# Minibinder substitutions against a DUF3887 domain-containing protein

The target was a DUF3887 domain-containing protein from Aquimarina.

Target sequence: MKKTTYLIVLLFSMQFVLAQSDSDYQNAIAIVSDGYNSNNAQKIFDAFSADLQSSFTLDKVKTFISKNQSTKGTMGESSFLLDDNGSKRYLTEFENASSILIIKLTADNKINQLALEEY

Starting binder: NQTFYNENGPVAVLDSSDPELMRLVFELYRLKREGASKNERREAREAFLQHFYARHGDDPEAVASAYAILRDLQ

Predicted structure:
């Protein structure tokens, strides 16, 4: 009875962790969306892992915001599409377009990959 | 295979042996033709892409064809 009870609790805890990993991505996307829509590149950049910060610099985040704002407008809802080799793909609606948002988090929930794929 | 066209010629070729893919893509064209709401069209794009990635996502040429359809329908 005690061992069976512990196993059931462990299984429920694992289910919550799996649900939280999708929730972690939604939280990261919310940070990106808020920083994008408020023209706050620092907010997005601060959410990056150190590895991503070294290649996707603050100036590049500013350019990412300005280029996409000028063509697509404000960032709206993102809907999950699939897991792709450790990254996740979302259908992201902008004011003037739809695009594929590609995002990957580190284990400590820093953004390690962020890109928009045009179609 | 099924070829999709616009006023400028062929846009893409999709696998017509996948009947759910055919239903989803024809729904996209129907919704655009009928002037459906932005939200209805978004939901249809989501369903189309979810199916497409699940069945054809490991074929880059197929993904490019799906993207060409979505680009044409924007």

All structures and binding effects described here were inferred by computation, not measured.

## Step 1: Met45 and Glu53

With methionine in place of the binder's Arg45 and glutamate in place of its Tyr53, binding was predicted to weaken greatly. Arg45 had formed a salt bridge with target Glu93 and a hydrogen bond with target Ser98, while Tyr53 had rested against target Leu81 and Leu82. No reliable pose emerged, so lost polar bonds and a charge beside the leucines were only possible explanations.

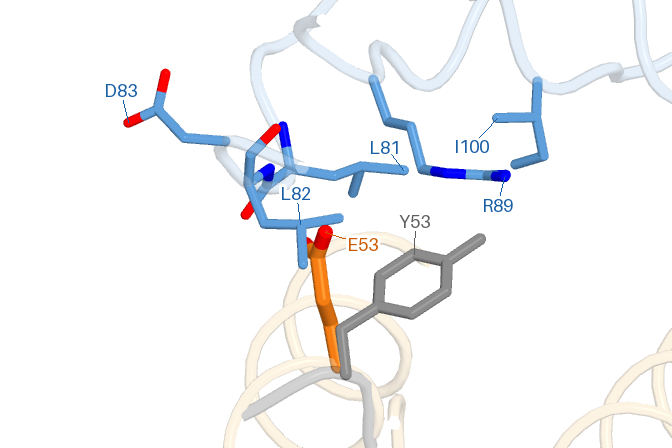
Glutamate (orange) in place of Tyr53 (gray), laid onto the baseline pose near target Leu81 and Leu82 (blue). Dashes in these pictures mark polar contacts in a single prediction; the text counts only contacts that most of the models share.

## Step 2: Ile50 and Lys67

Isoleucine in place of Gln50 and lysine in place of Tyr67 lowered predicted affinity. Gln50 had hydrogen-bonded to the backbone of target Phe80, which isoleucine's side chain cannot do. Tyr67 had bonded to target Glu117 and lain against it and target Tyr119. Lysine offered a complementary charge but no ring, and the variant's placement was uncertain.

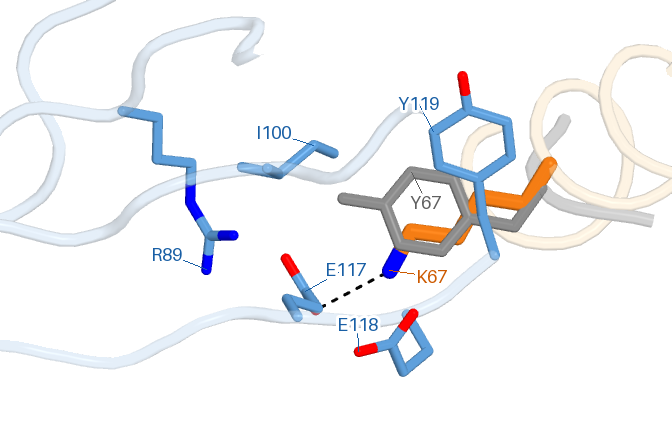
Lysine in place of Tyr67, with target Glu117 and Tyr119.

## Step 3: Asp42 and Tyr49

Carrying aspartate in place of Arg42 and tyrosine in place of Leu49, the modelled complex appeared far less stable than the baseline. Arg42 had paired with target Glu77, and Leu49 had touched target Leu81. Charge repulsion or crowding by the larger ring could have been responsible, but there was no dependable pose to inspect.

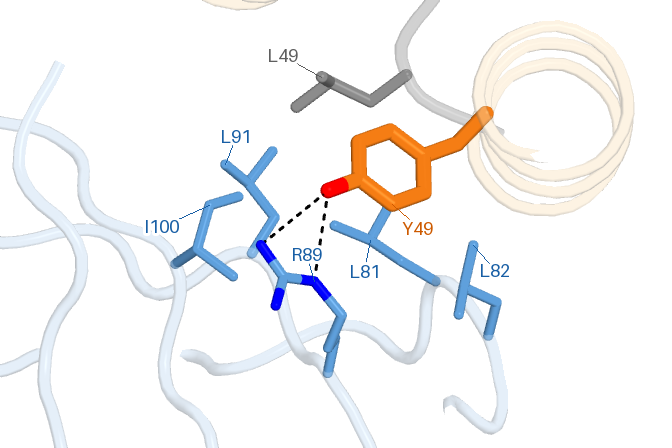
Tyrosine in place of Leu49, with target Leu81 and Leu91.

## Step 4: Glu53 and Val67

Glutamate in place of Tyr53 and valine in place of Tyr67 rendered the binder far less potent in the prediction. The rings had covered target Leu81, Leu82 and Tyr119. Neither replacement offered as broad a surface, which may explain why the binder found no clear position.

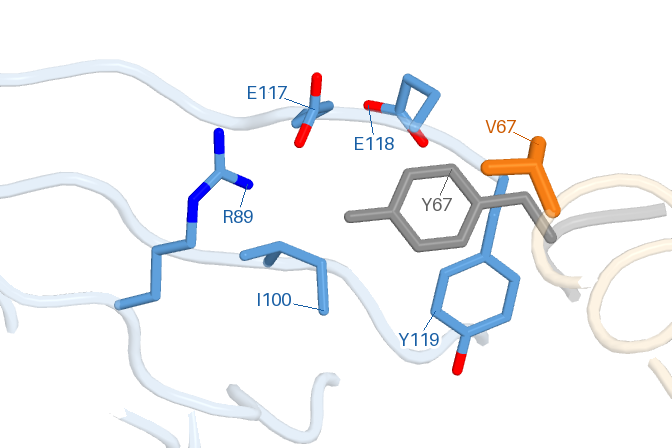
Valine in place of Tyr67, laid onto the baseline pose near target Glu117 and Tyr119.

## Step 5: Glu38 and Tyr71

A binder with glutamate in place of Lys38 and tyrosine in place of Arg71 was computed to bind much more weakly than the baseline. Lys38 had donated a hydrogen bond to the backbone of target Glu95, and Arg71 had leaned on target Tyr119. The new arrangement was unresolved, but glutamate lacked that donor and brought negative charge toward an acidic region.

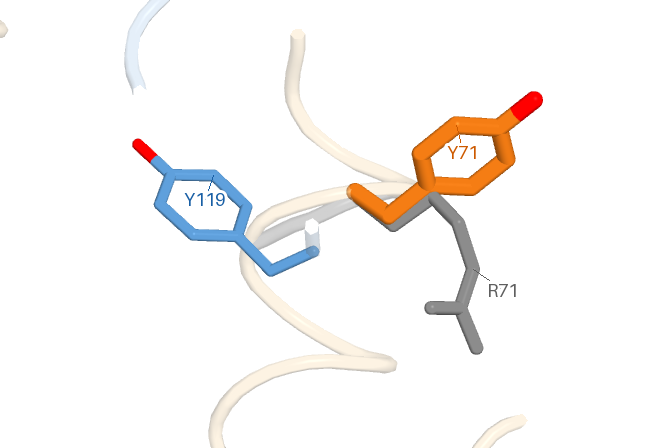
Tyrosine in place of Arg71, laid onto the baseline pose near target Tyr119.

## Step 6: Asp46 and Ala67

When aspartate was put in place of Glu46 and alanine in place of Tyr67, binding was expected to weaken sharply. Glu46 had touched target Ser79, and aspartate kept its charge with less reach. Alanine removed the ring and hydroxyl that had met target Tyr119 and Glu117. Either change could have cost the binder its defined pose.

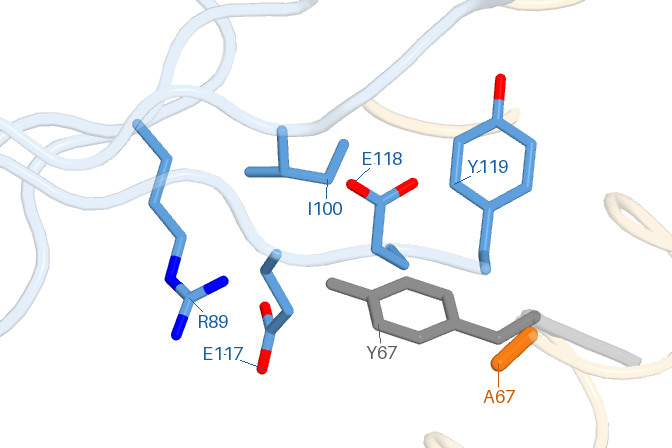
Alanine in place of Tyr67, laid onto the baseline pose near target Glu117 and Tyr119.

## Step 7: Lys42 and Lys71

Lysine in place of both Arg42 and Arg71 left predicted affinity about as it was. Lys42 kept the salt bridge to target Glu77 and the contact with target Glu93, adding a hydrogen bond to target Ser79. Lys71 still lay against target Tyr119. Either long, positive side chain seemed adequate here, and the starting design remained the baseline.

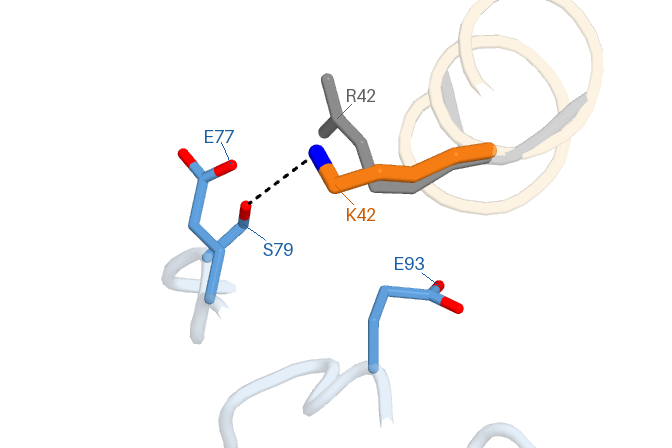
Lysine in place of Arg42, with target Glu77, Ser79 and Glu93.

## Step 8: Arg38 and Glu39

With arginine in place of Lys38 and glutamate in place of Asn39, the modelled complex appeared more stable than the baseline. Arg38 bonded to the backbone of target Phe94 as well as Glu95, plausibly because its branched tip spreads donors more widely. Binder Arg42 also gained a hydrogen bond to target Ser79.

Asn39 had made no lasting contact, whereas Glu39 sat near the like charge of target Glu77. Its contribution could not be separated from arginine's, and both were carried forward.

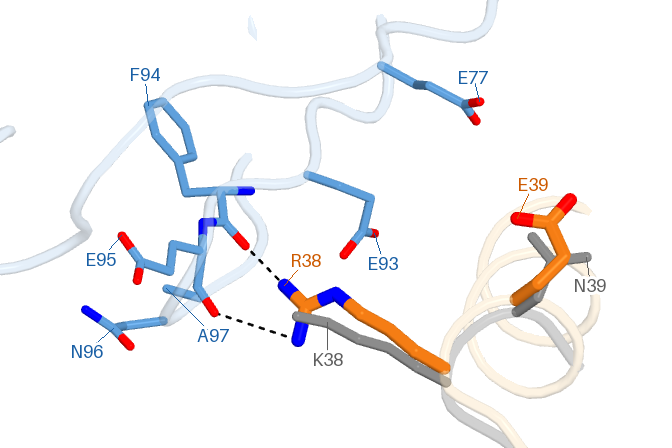
Arginine in place of Lys38 and glutamate in place of Asn39, with target Glu77, Phe94 and Glu95.

## Step 9: Glu38 and Phe70

Glutamate in place of Arg38 and phenylalanine in place of Leu70 made predicted binding far weaker. No trustworthy pose remained. As in step 5, glutamate could not donate to the target backbone around Glu95, although phenylalanine might also have crowded target Tyr119, where Leu70 had fitted.

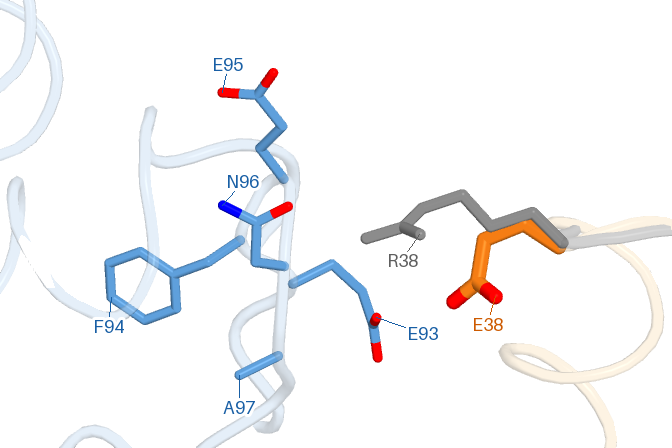
Glutamate in place of Arg38, laid onto the baseline pose near target Glu93, Phe94 and Glu95.

## Step 10: Leu50 and Tyr71

The variant with leucine in place of Gln50 and tyrosine in place of Arg71 was predicted to bind more weakly than the baseline. Leu50 still touched target Leu81 but lost the bond to the target's Phe80 backbone, while Tyr71 kept contact with target Tyr119. Gains elsewhere, including binder Leu49 against target Leu91, apparently did not compensate.

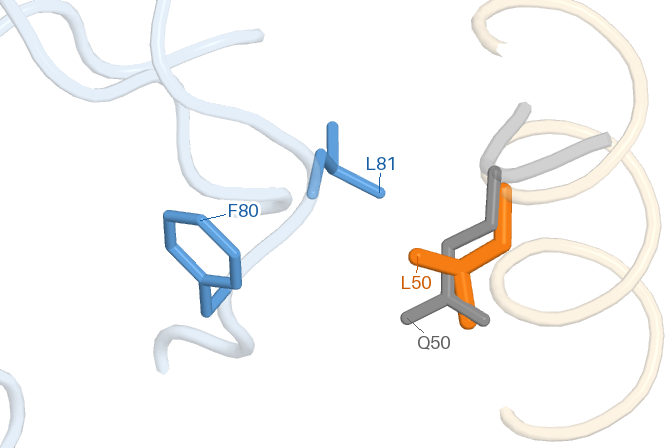
Leucine in place of Gln50, with target Phe80 and Leu81.

## Step 11: Pro39 and Lys45

With proline in place of Glu39 and lysine in place of Arg45, binding was expected to persist roughly unchanged. Proline removed the like charge near target Glu77. Lys45 exchanged the salt bridge with target Glu93 for hydrogen bonds to target Ser98 and Tyr119, while binder Arg42 picked up a bridge to that glutamate. These trades may have balanced out, and neither substitution was kept.

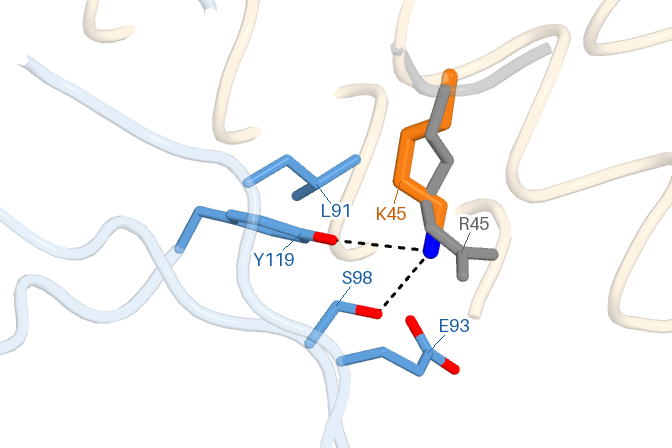
Lysine in place of Arg45, with target Glu93, Ser98 and Tyr119.

## Step 12: Met38 and Met50

Methionine in place of both Arg38 and Gln50 weakened computed affinity. Met38 no longer held the target's Phe94 and Glu95 backbone, and Met50 touched target Leu81 without bonding to target Phe80. Long side chains without hydrogen-bonding tips seemed insufficient at one or both positions.

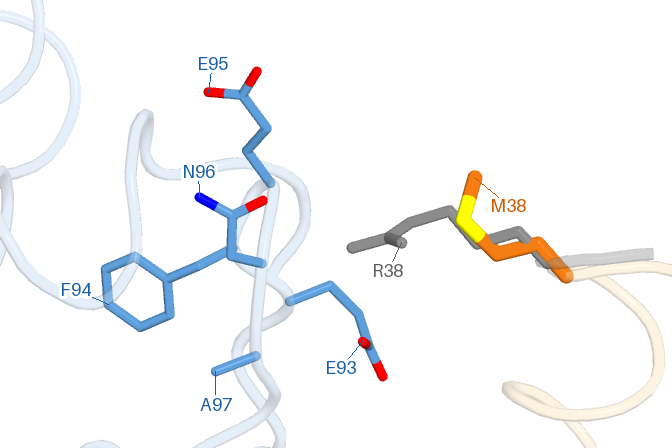
Methionine in place of Arg38, with target Phe94 and Glu95.

## Step 13: Thr13 and Asn65

Carrying threonine in place of Val13 and asparagine in place of Ser65, the predicted complex appeared more stable than the baseline. These positions, in the binder's second strand and third helix, made no persistent target contact before or after. Binder Glu46 regained contact with target Ser79, but the contacts did not clearly explain the improvement. Both substitutions entered the baseline.

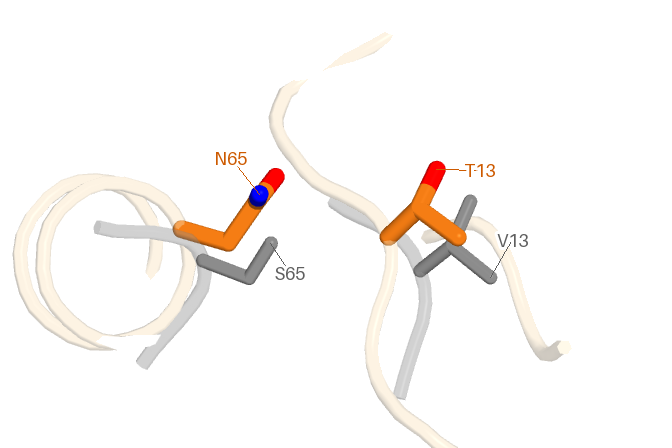
Threonine in place of Val13 and asparagine in place of Ser65, with no target residue near enough to draw.

## Step 14: Arg26 and Ile46

Arginine in place of Phe26 and isoleucine in place of Glu46 rendered the binder far more potent in the prediction. Ile46 kept the contact with target Ser79 and also reached target Leu91. A branched hydrocarbon probably suited that leucine better, and it removed a negative charge facing an acidic surface. Nearby, binder Arg38 gained a salt bridge with target Glu93, and binder Arg42 bonded to the backbone of target Glu77 and Leu91.

Position 26, in the first helix, had no steady target contact with either side chain, though an indirect effect remained possible. Both substitutions were carried forward.

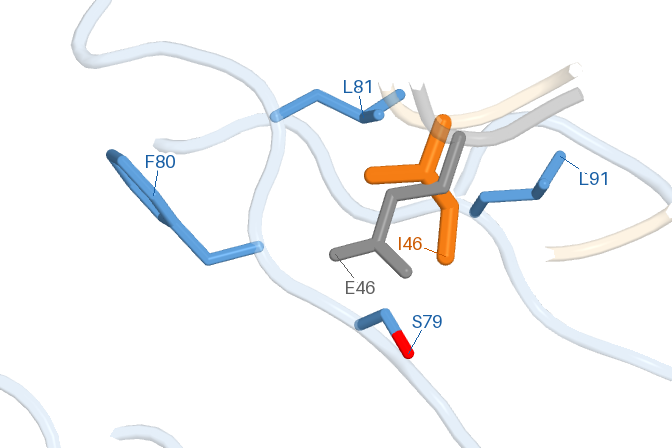
Isoleucine in place of Glu46, with target Ser79 and Leu91.

## Step 15: Phe53 and Ile71

With phenylalanine in place of Tyr53 and isoleucine in place of Arg71, the binder was computed to bind far more weakly than the baseline. Tyr53 had by now covered target Leu81, Leu82 and Arg89, but Phe53 retained only Leu82, suggesting that the hydroxyl helped seat the ring. Ile71 still met target Tyr119, while binder Gln74 lost that contact and binder Tyr67 gained one with target Ile100. Either substitution could have driven the decline.

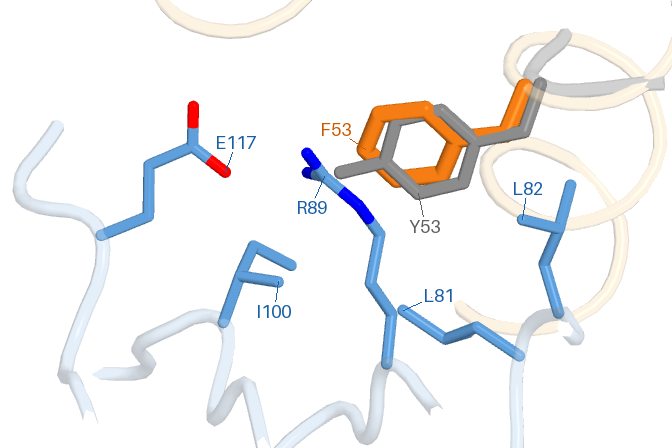
Phenylalanine in place of Tyr53, with target Leu81, Leu82 and Arg89.

## Step 16: Leu53 and Met67

When leucine was put in place of Tyr53 and methionine in place of Tyr67, binding was predicted to weaken greatly. The binder could not be placed reliably. Hydrophobic character alone seemed a poor replacement for flat rings against target Leu82 and Tyr119 and a hydrogen bond to target Glu117.

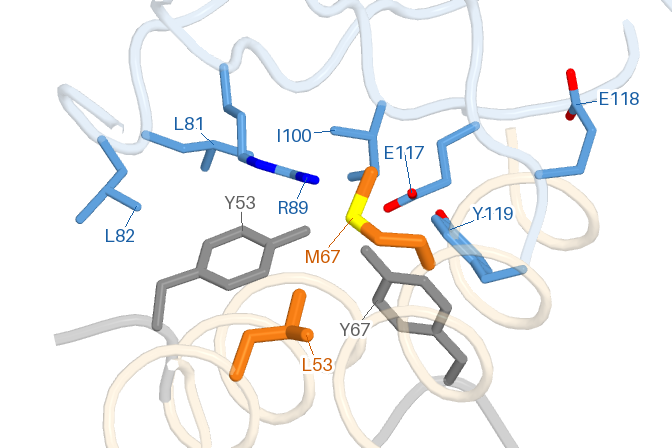
Leucine in place of Tyr53 and methionine in place of Tyr67, laid onto the baseline pose near target Leu82, Glu117 and Tyr119.

## Step 17: Gly45 and Ala49

Glycine in place of Arg45 and alanine in place of Leu49 cut predicted affinity steeply. They removed the side chains that had paired with target Glu93 and covered target Leu81. Glycine may also have loosened the binder's second helix, though no credible pose was available to check.

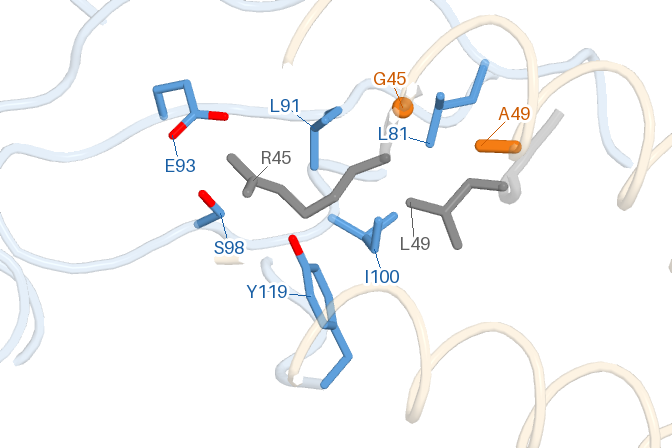
Glycine in place of Arg45 and alanine in place of Leu49, with target Leu81 and Glu93.

## Step 18: Asn42 and Met50

A binder with asparagine in place of Arg42 and methionine in place of Gln50 was expected to bind far more weakly than the baseline. The shorter, neutral Asn42 still touched target Glu93 but lost the salt bridge to it and the hydrogen bonds to target Glu77, Ser79 and Leu91. Met50 again lacked the bond to target Phe80. Packing alone apparently could not replace this polar network.

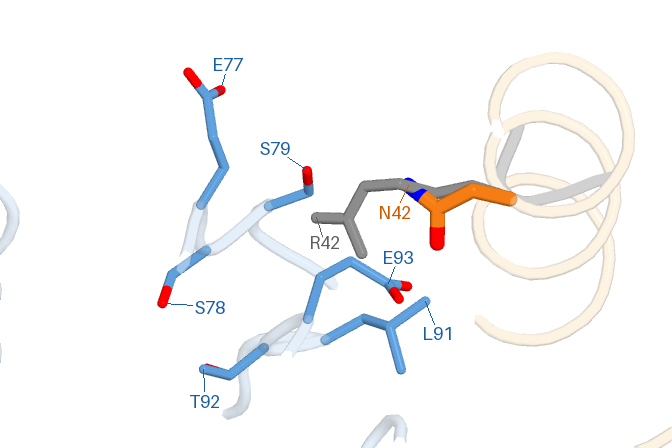
Asparagine in place of Arg42, with target Glu77, Ser79, Leu91 and Glu93.

## The resulting design

The best design was the baseline from step 14, predicted to bind far better than the start. It carried Thr13, Arg26, Arg38, Glu39, Ile46 and Asn65.

Final binder: NQTFYNENGPVATLDSSDPELMRLVRELYRLKREGASREERREARIAFLQHFYARHGDDPEAVANAYAILRDLQ

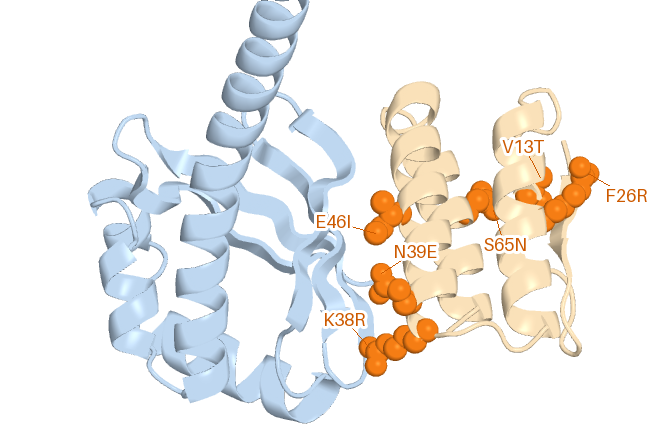
The final complex, with the target pale blue, the binder pale orange and side chains that differ from the start as orange spheres.

## What the predictions favored

Along the binder's second helix, the predictions favored long, positive hydrogen-bond donors at 38, 42 and 45, facing the acidic patch around target Glu77, Glu93 and Glu95. The best design had arginine at each, although lysine was tolerated at 42 and 45 on earlier baselines. Beside them, hydrophobic Ile46 and Leu49 covered target Leu91 and Leu81, and Gln50 supplied an amide for the backbone of target Phe80.

Tyrosine was favored at binder position 53, against target Leu81, Leu82 and Arg89, and at 67, against target Glu117 and Tyr119. Binder Leu70, Arg71 and Gln74 completed the packing around that target tyrosine.

The predictions argued against acidic residues at binder positions 38 and 42, shortened side chains at 42, 45 and 49, nonpolar residues at 50, and replacing either interface tyrosine. Because every step paired substitutions, each single-position preference remained an inference.